# Designing a minibinder against a pentatricopeptide repeat protein

The target is a pentatricopeptide repeat-containing protein from Acereae, possibly a single domain of it. The binding site is mostly helical, with hydrophobic side chains among polar and charged ones.

Target sequence: MLNQGVHPTTVTFNVLLDELCKSGKMDEANMLYKLMIHRGVQPNTYTYNILMDGYCLVGRIHEADKLFVSMASKGFMPNVVSYNILIDGYCNNKKVDEAMNLYREMISKGIRPDVVNYNTLLISLFNVGRVGDARKLFDEMQVNDVAS

Starting binder, 63 residues: RRRRRLRRRRRRFFERMEEKFERYDEALASSSDSDSISEIAAELLRLWQEFMRFLYLNAREAR

Modelled complex:
Amino acid sequence: MLNQGVHPTTVTFNVLLDELCKSGKMDEANMLYKLMIHRGVQPNTYTYNILMDGYCLVGRIHEADKLFVSMASKGFMPNVVSYNILIDGYCNNKKVDEAMNLYREMISKGIRPDVVNYNTLLISLFNVGRVGDARKLFDEMQVNDVAS
Amino acid sequence: RRRRRLRRRRRRFFERMEEKFERYDEALASSSDSDSISEIAAELLRLWQEFMRFLYLNAREAR
Repeated sequence: MLNQGVHPTTVTFNVLLDELCKSGKMDEANMLYKLMIHRGVQPNTYTYNILMDGYCLVGRIHEADKLFVSMASKGFMPNVVSYNILIDGYCNNKKVDEAMNLYREMISKGIRPDVVNYNTLLISLFNVGRVGDARKLFDEMQVNDVAS
Repeated sequence: RRRRRLRRRRRRFFERMEEKFERYDEALASSSDSDSISEIAAELLRLWQEFMRFLYLNAREAR
């Protein structure tokens, strides 16, 4: 029994899912995910991050958002990577307010944004001409970096 | 010595960003033409992207 938890079945599925998602083959990725479930191979947070990133890549941001919301109900807590994927997805789809809401949510849940999160948000704010909001976010980043 | 130089460059970069944000605010307050305001905003974006390239390259080299 000792190798079920370290058996590469979850890792193997995640590698294949990641390859399909990065190629934009979301129908195939979703079929492979269903196979993973039918075989009793347990997904992890990385599995959902891979699928979310794939949905964002092909512009299906609402599907990515649904996965993000469902992670908690399935016992998986979103992490900084989960938030960055969805924030990036919203920014790339010109939904800056939704991305900013996620930034505020991650802070309220004690998840510290990293420089990638700030970069994604700042570029998006500059591109839509919200320079005042970009300044506020830049100031928040400096307080966090200076304090640390 | 390399680490100290990197910190100094990072600090100088943040100072440049703050100066350009101040210039942006001044341009808005003085009712400068929209081309001048848009150019300062574009400079802010270019400077931020330059800083991100600097951070990315140094993180890669630190590996």

All structures and binding outcomes here come from computation, not measurement. Residues numbered above 100 belong to the target, and the rest to the binder. The binder's first helix lies against target V131, R135, F138 and Q142, its second meets V115, N119 and I123, and both reach F126. Each variant is made from the running best, initially the starting design, and compared with it.

## The hydrophobic faces of the two helices

What does L45W do to the second helix, where leucine rests against target I123 and F126? It is predicted to destabilize the complex, and no reliable pose emerges. Tryptophan may be too bulky for this spot.

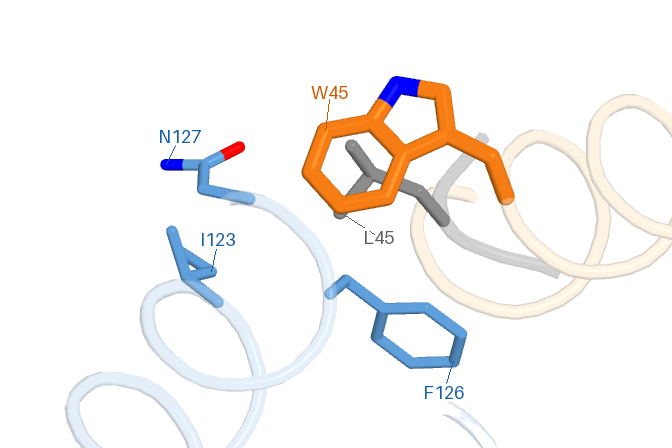
L45W beside target I123, F126 and N127, with the old side chain gray, the new one orange and target residues blue. In every panel, a dashed line is a polar contact in that particular model; the discussion ignores those that don't recur across predictions.

How does F14G/F21D fare? In the first helix, F14 touches target F138, M141 and Q142, while F21 sits among F126, V131, A134, R135 and F138. The variant is inferior by the score, and its placement is uncertain. Burying aspartate is probably costly and glycine can weaken a helix, but their effects cannot be separated.

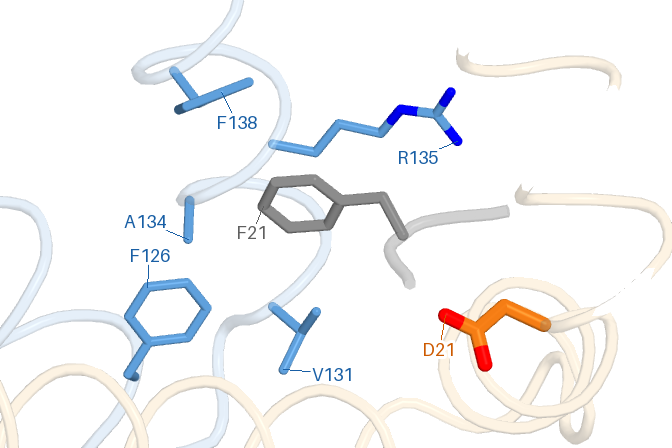
F21D, laid onto the earlier design's pose, among target F126, V131, A134, R135 and F138.

What about F21M/L55W, which keeps that pocket's occupant nonpolar and enlarges a second-helix leucine that grazes target V115? By the model, this binder is less likely to bind. It has no dependable pose; methionine may fill the pocket less well than a ring, or tryptophan may intrude.

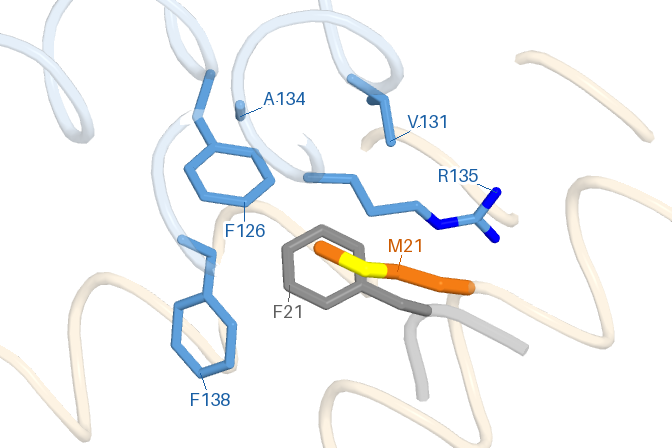
F21M among target F126, V131, A134, R135 and F138.

What happens with F14L/L44F, which removes the ring beside target F138, M141 and Q142 and adds one where L44 meets F126? The pair is inferior by the score. With no trustworthy structure, contacts cannot explain why.

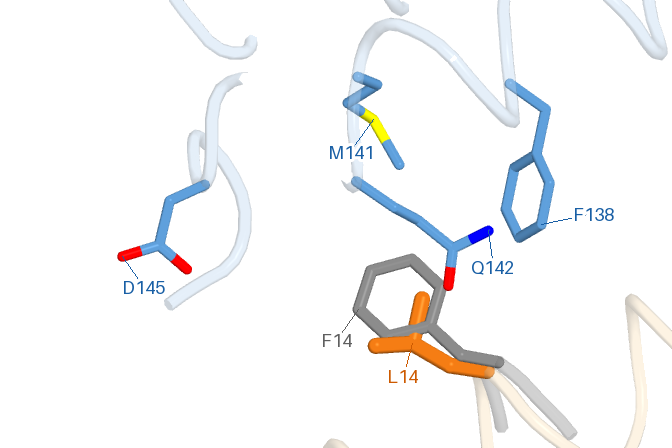
F14L near target F138, M141, Q142 and D145.

How do polar side chains, L45S/L55K, compare with the leucines against target I123 and F126 and at the fringe of V115? They are predicted to destabilize the complex, leaving the pose unresolved. Lost hydrophobic contact is a plausible cause, though neither change is isolated.

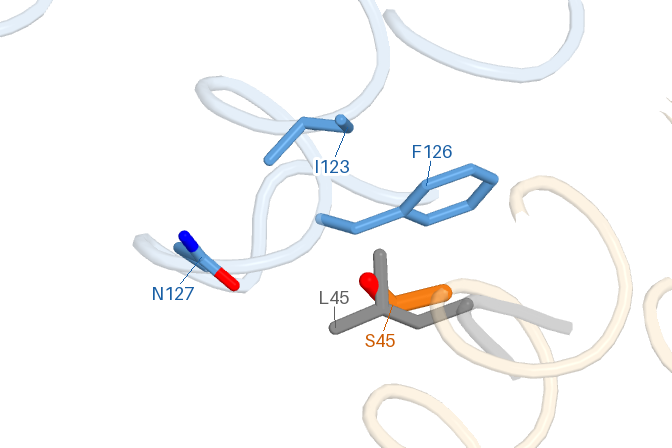
L45S beside target I123, F126 and N127.

What follows from F14A/D25M/L45F, replacing the ring on target F138, an aspartate salt-bridged to R135 and the leucine on I123 and F126? The model finds binding less likely and cannot place the binder with confidence. The missing charge pair or altered packing could be responsible. The starting design remains the running best.

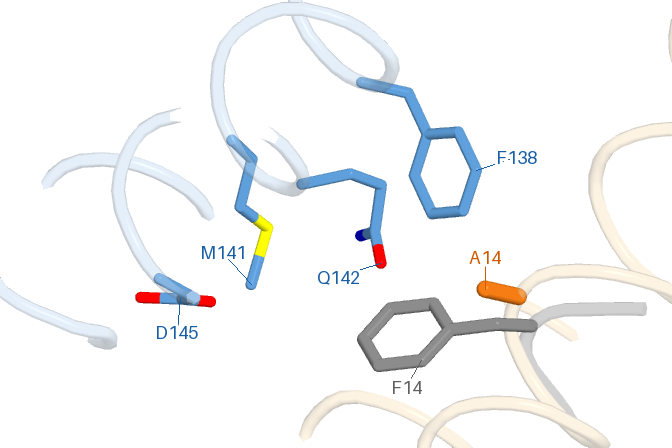
F14A near target F138, M141, Q142 and D145.

## The first helix along target R135 to Q142

Binder E18 lies close to another acid, target D139, so what does E18Y do? This variant is far superior by the score and becomes the running best. Tyrosine lies against R135, F138, D139 and Q142, hydrogen-bonding to D139 and Q142. The gain probably comes from relieving repulsion while adding a ring for packing and a hydroxyl for polar partners.

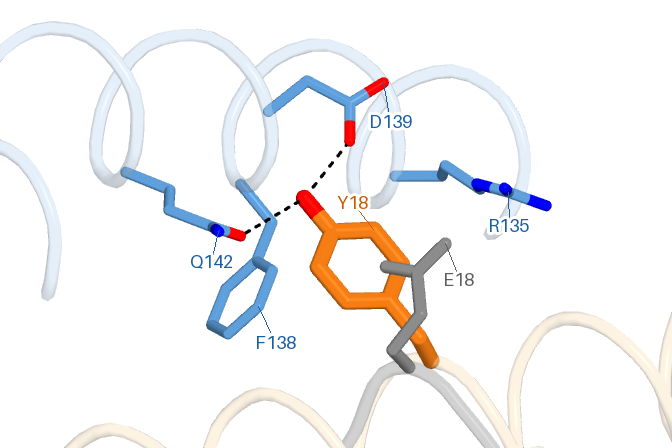
E18Y with target R135, F138, D139 and Q142.

What of F14R/E22D, which replaces the phenylalanine on target F138, M141 and Q142 and shortens a glutamate with no regular partner? The pair is predicted to stabilize the complex, and both changes carry forward. R14 touches only Q142, while D22 forms a salt bridge with R135. That bridge may outweigh the lost packing, though neither change can be credited alone.

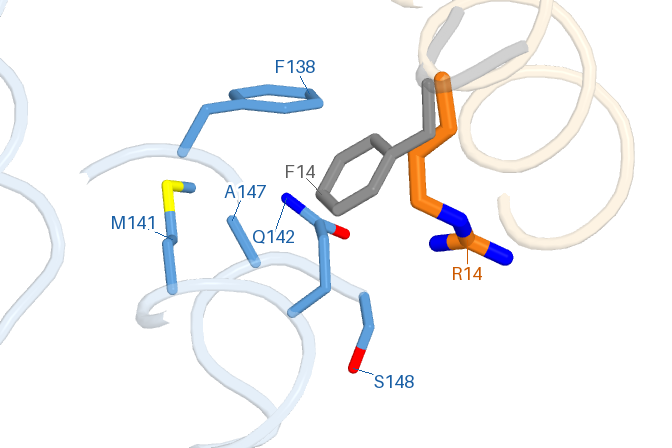
F14R with target F138, M141, Q142, A147 and S148.

How does the pocket of target F126, V131, A134, R135 and F138 respond when F21E replaces its ring? The binder is far less likely to bind, by the model, and lacks a credible pose. This single change suggests a steep price for exchanging buried hydrophobic surface for charge.

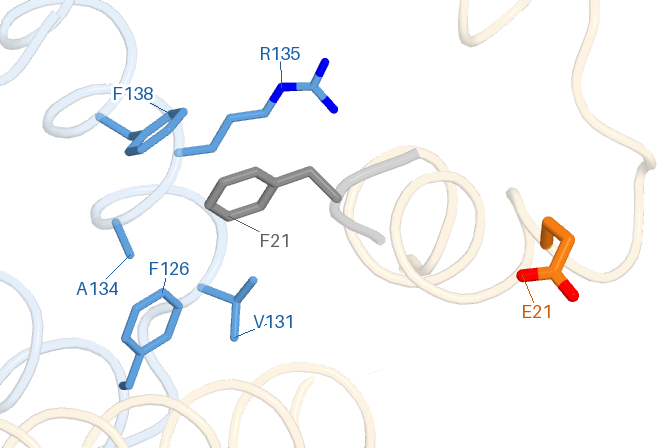
F21E, laid onto the earlier design's pose, among target F126, V131, A134, R135 and F138.

Does M17I matter, given that methionine leans on target F138? The variant is about level by the score and is not kept. Isoleucine also reaches F138, although binder L45 loses I123. Either nonpolar side chain seems adequate.

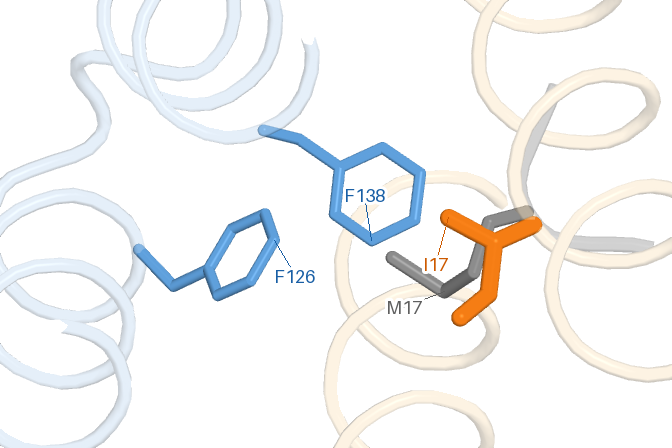
M17I near target F126 and F138.

## The target's terminal loop and its neighbors

What comes of R10Q/R14Q, neutralizing first-helix arginines that touch target A147 and S148, and Q142, respectively? Predicted stability is essentially unchanged, so the arginines stay. Q10 only brushes the loop, while Q14 keeps the Q142 contact and adds a hydrogen bond to it. Loss and gain may cancel, or both may matter little.

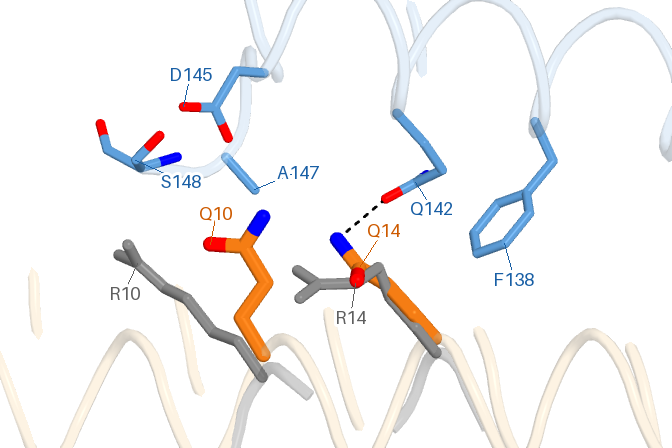
R14Q and R10Q with target F138, Q142, D145, A147 and S148.

Binder F13 contacts target F138, R14 contacts Q142 and L44 contacts F126, so where does F13L/R14A/L44F lead? It is inferior by the score. L13 loses steady contact, A14 meets F138, and F44 reaches L122 as well as F126. Binder Y24 and A41 gain F126 as F21 loses it, L45 loses I123, and R10 trades S148 for a hydrogen bond to Q142. The rearrangement around F126 may cost more than the new contacts repay.

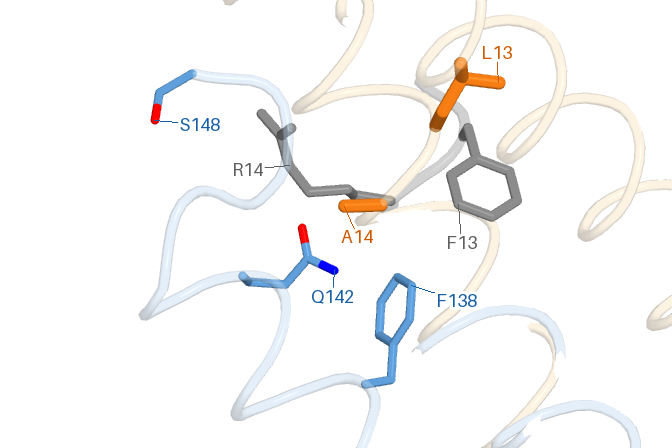
R14A and F13L with target F138, Q142 and S148.

What is the effect of R10V/D22L/Y24K, replacing the arginine on target A147 and S148, an aspartate paired with R135 and the tyrosine on V131? The set is predicted to destabilize the complex greatly, and no clear pose remains. Losing both a salt bridge and nonpolar cover for V131 could explain this.

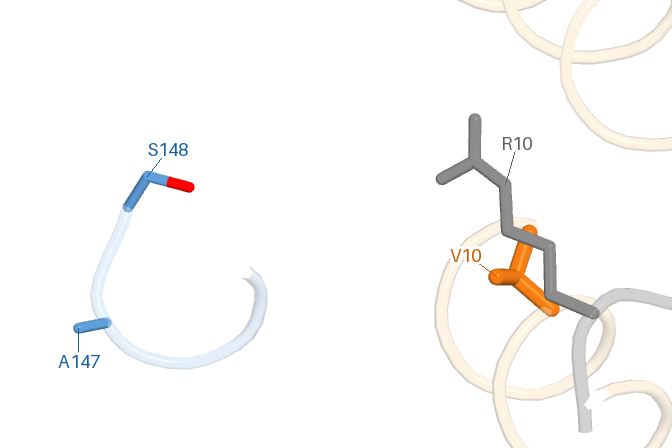
R10V beside target A147 and S148.

## The central pocket and the second helix

How does F21W/Q49F perform, enlarging the ring between target F126 and F138 and replacing a second-helix glutamine that skims I123? Binding becomes less likely, by the model. W21 keeps most pocket contacts but swaps packing against V131 for a hydrogen bond to its backbone, and F49 settles on I123. Binder R14 and F51 gain F138, while R10 loses S148, L45 loses I123 and W48 loses a contact with F126. The larger rings may push neighboring side chains out of place.

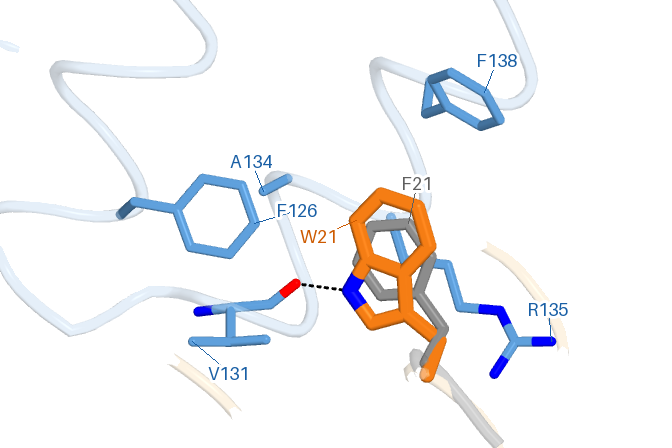
F21W among target F126, V131, A134, R135 and F138.

And Y24H/D25Y/Q49I, which alters the tyrosine on target V131, an aspartate bridged to R135 and the glutamine near I123? The result is far inferior by the score, with an uncertain pose. As with R10V/D22L/Y24K, Y24 and an acid facing R135 disappear together, suggesting that at least one matters.

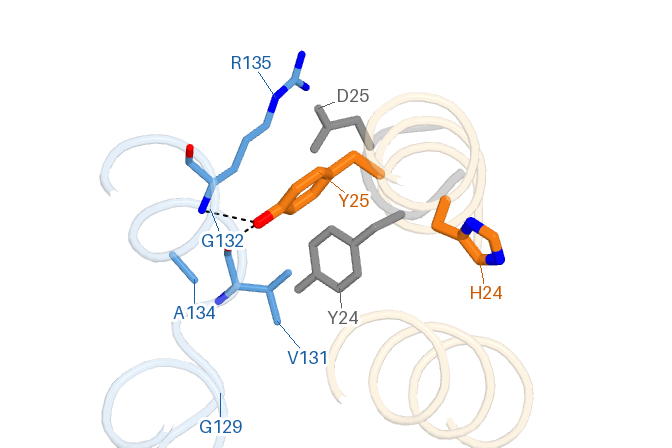
D25Y and Y24H with target G129, V131, G132, A134 and R135.

What does M52V/Y56M/A62L do along the second helix, where M52 touches target V115 and N119 but Y56 and A62 have no consistent partner? It is predicted to stabilize the complex and becomes the running best. V52 retains N119, M56 lies across V115 and V116, and L62 just reaches A147. Binder F51 and L55 now press on F138 and V115, respectively. The helix may sit more snugly, though the credit belongs to the set.

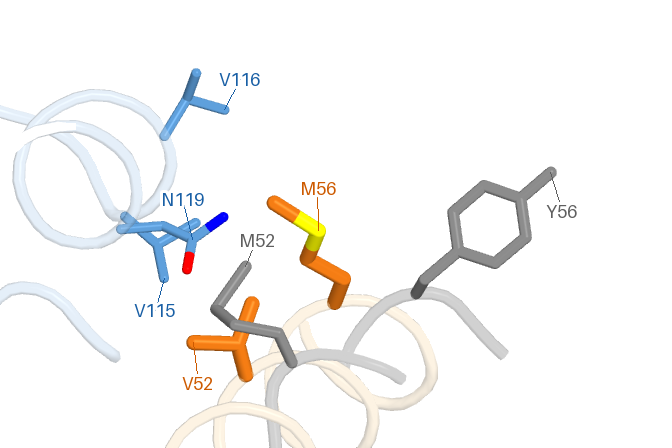
M52V and Y56M with target V115, V116 and N119.

What results from F21I, putting a branched aliphatic side chain where the ring meets target F126, V131, A134, R135 and F138? The model rates binding as far less likely and yields no convincing pose. Hydrophobicity alone appears insufficient; the pocket probably needs phenylalanine's reach and flat shape.

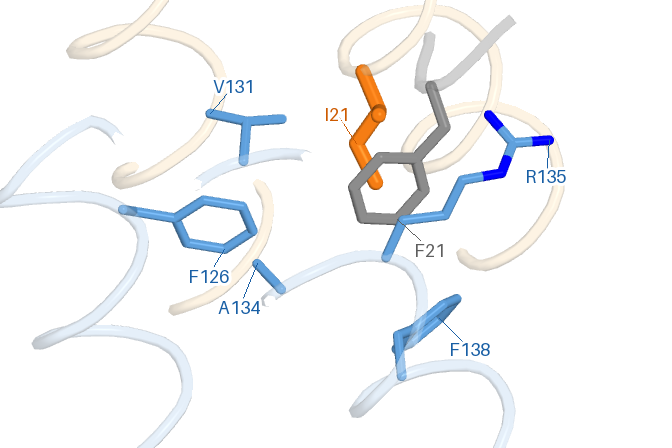
F21I among target F126, V131, A134, R135 and F138.

## The whole interface

The best design overall carries F14R/E18Y/E22D/M52V/Y56M/A62L. It is far superior to the start by the score, and its interface is predicted with confidence.

Final sequence: RRRRRLRRRRRRFRERMYEKFDRYDEALASSSDSDSISEIAAELLRLWQEFVRFLMLNARELR

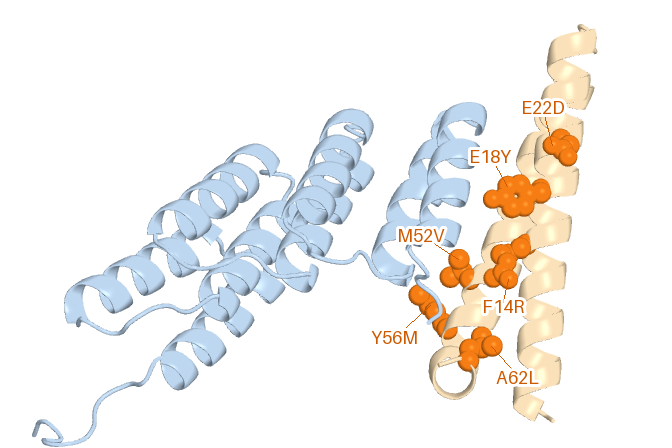
The final complex, with the target pale blue, the binder pale orange and side chains that differ from the start as orange spheres.

The predictions favor phenylalanine at binder position 21, between target F126 and F138, and tyrosine at 18, where it covers F138 and hydrogen-bonds to D139. They also favor keeping leucine at 45, against I123 and F126. Binder W48 spans N119, L122, F126, F138 and M141 and looks central, but no variant tests it.

On the weaker evidence of combined changes, they favor aspartates at 22 and 25 for target R135, tyrosine at 24 for V131, leucine at 44 for F126, and moderately sized nonpolar residues at 52, 55 and 56 around V115, V116 and N119. Positions 10, 14 and 17 appear more tolerant.

The predictions argue against an acid facing target D139, extra bulk at binder position 45, and a charged or differently shaped side chain at 21.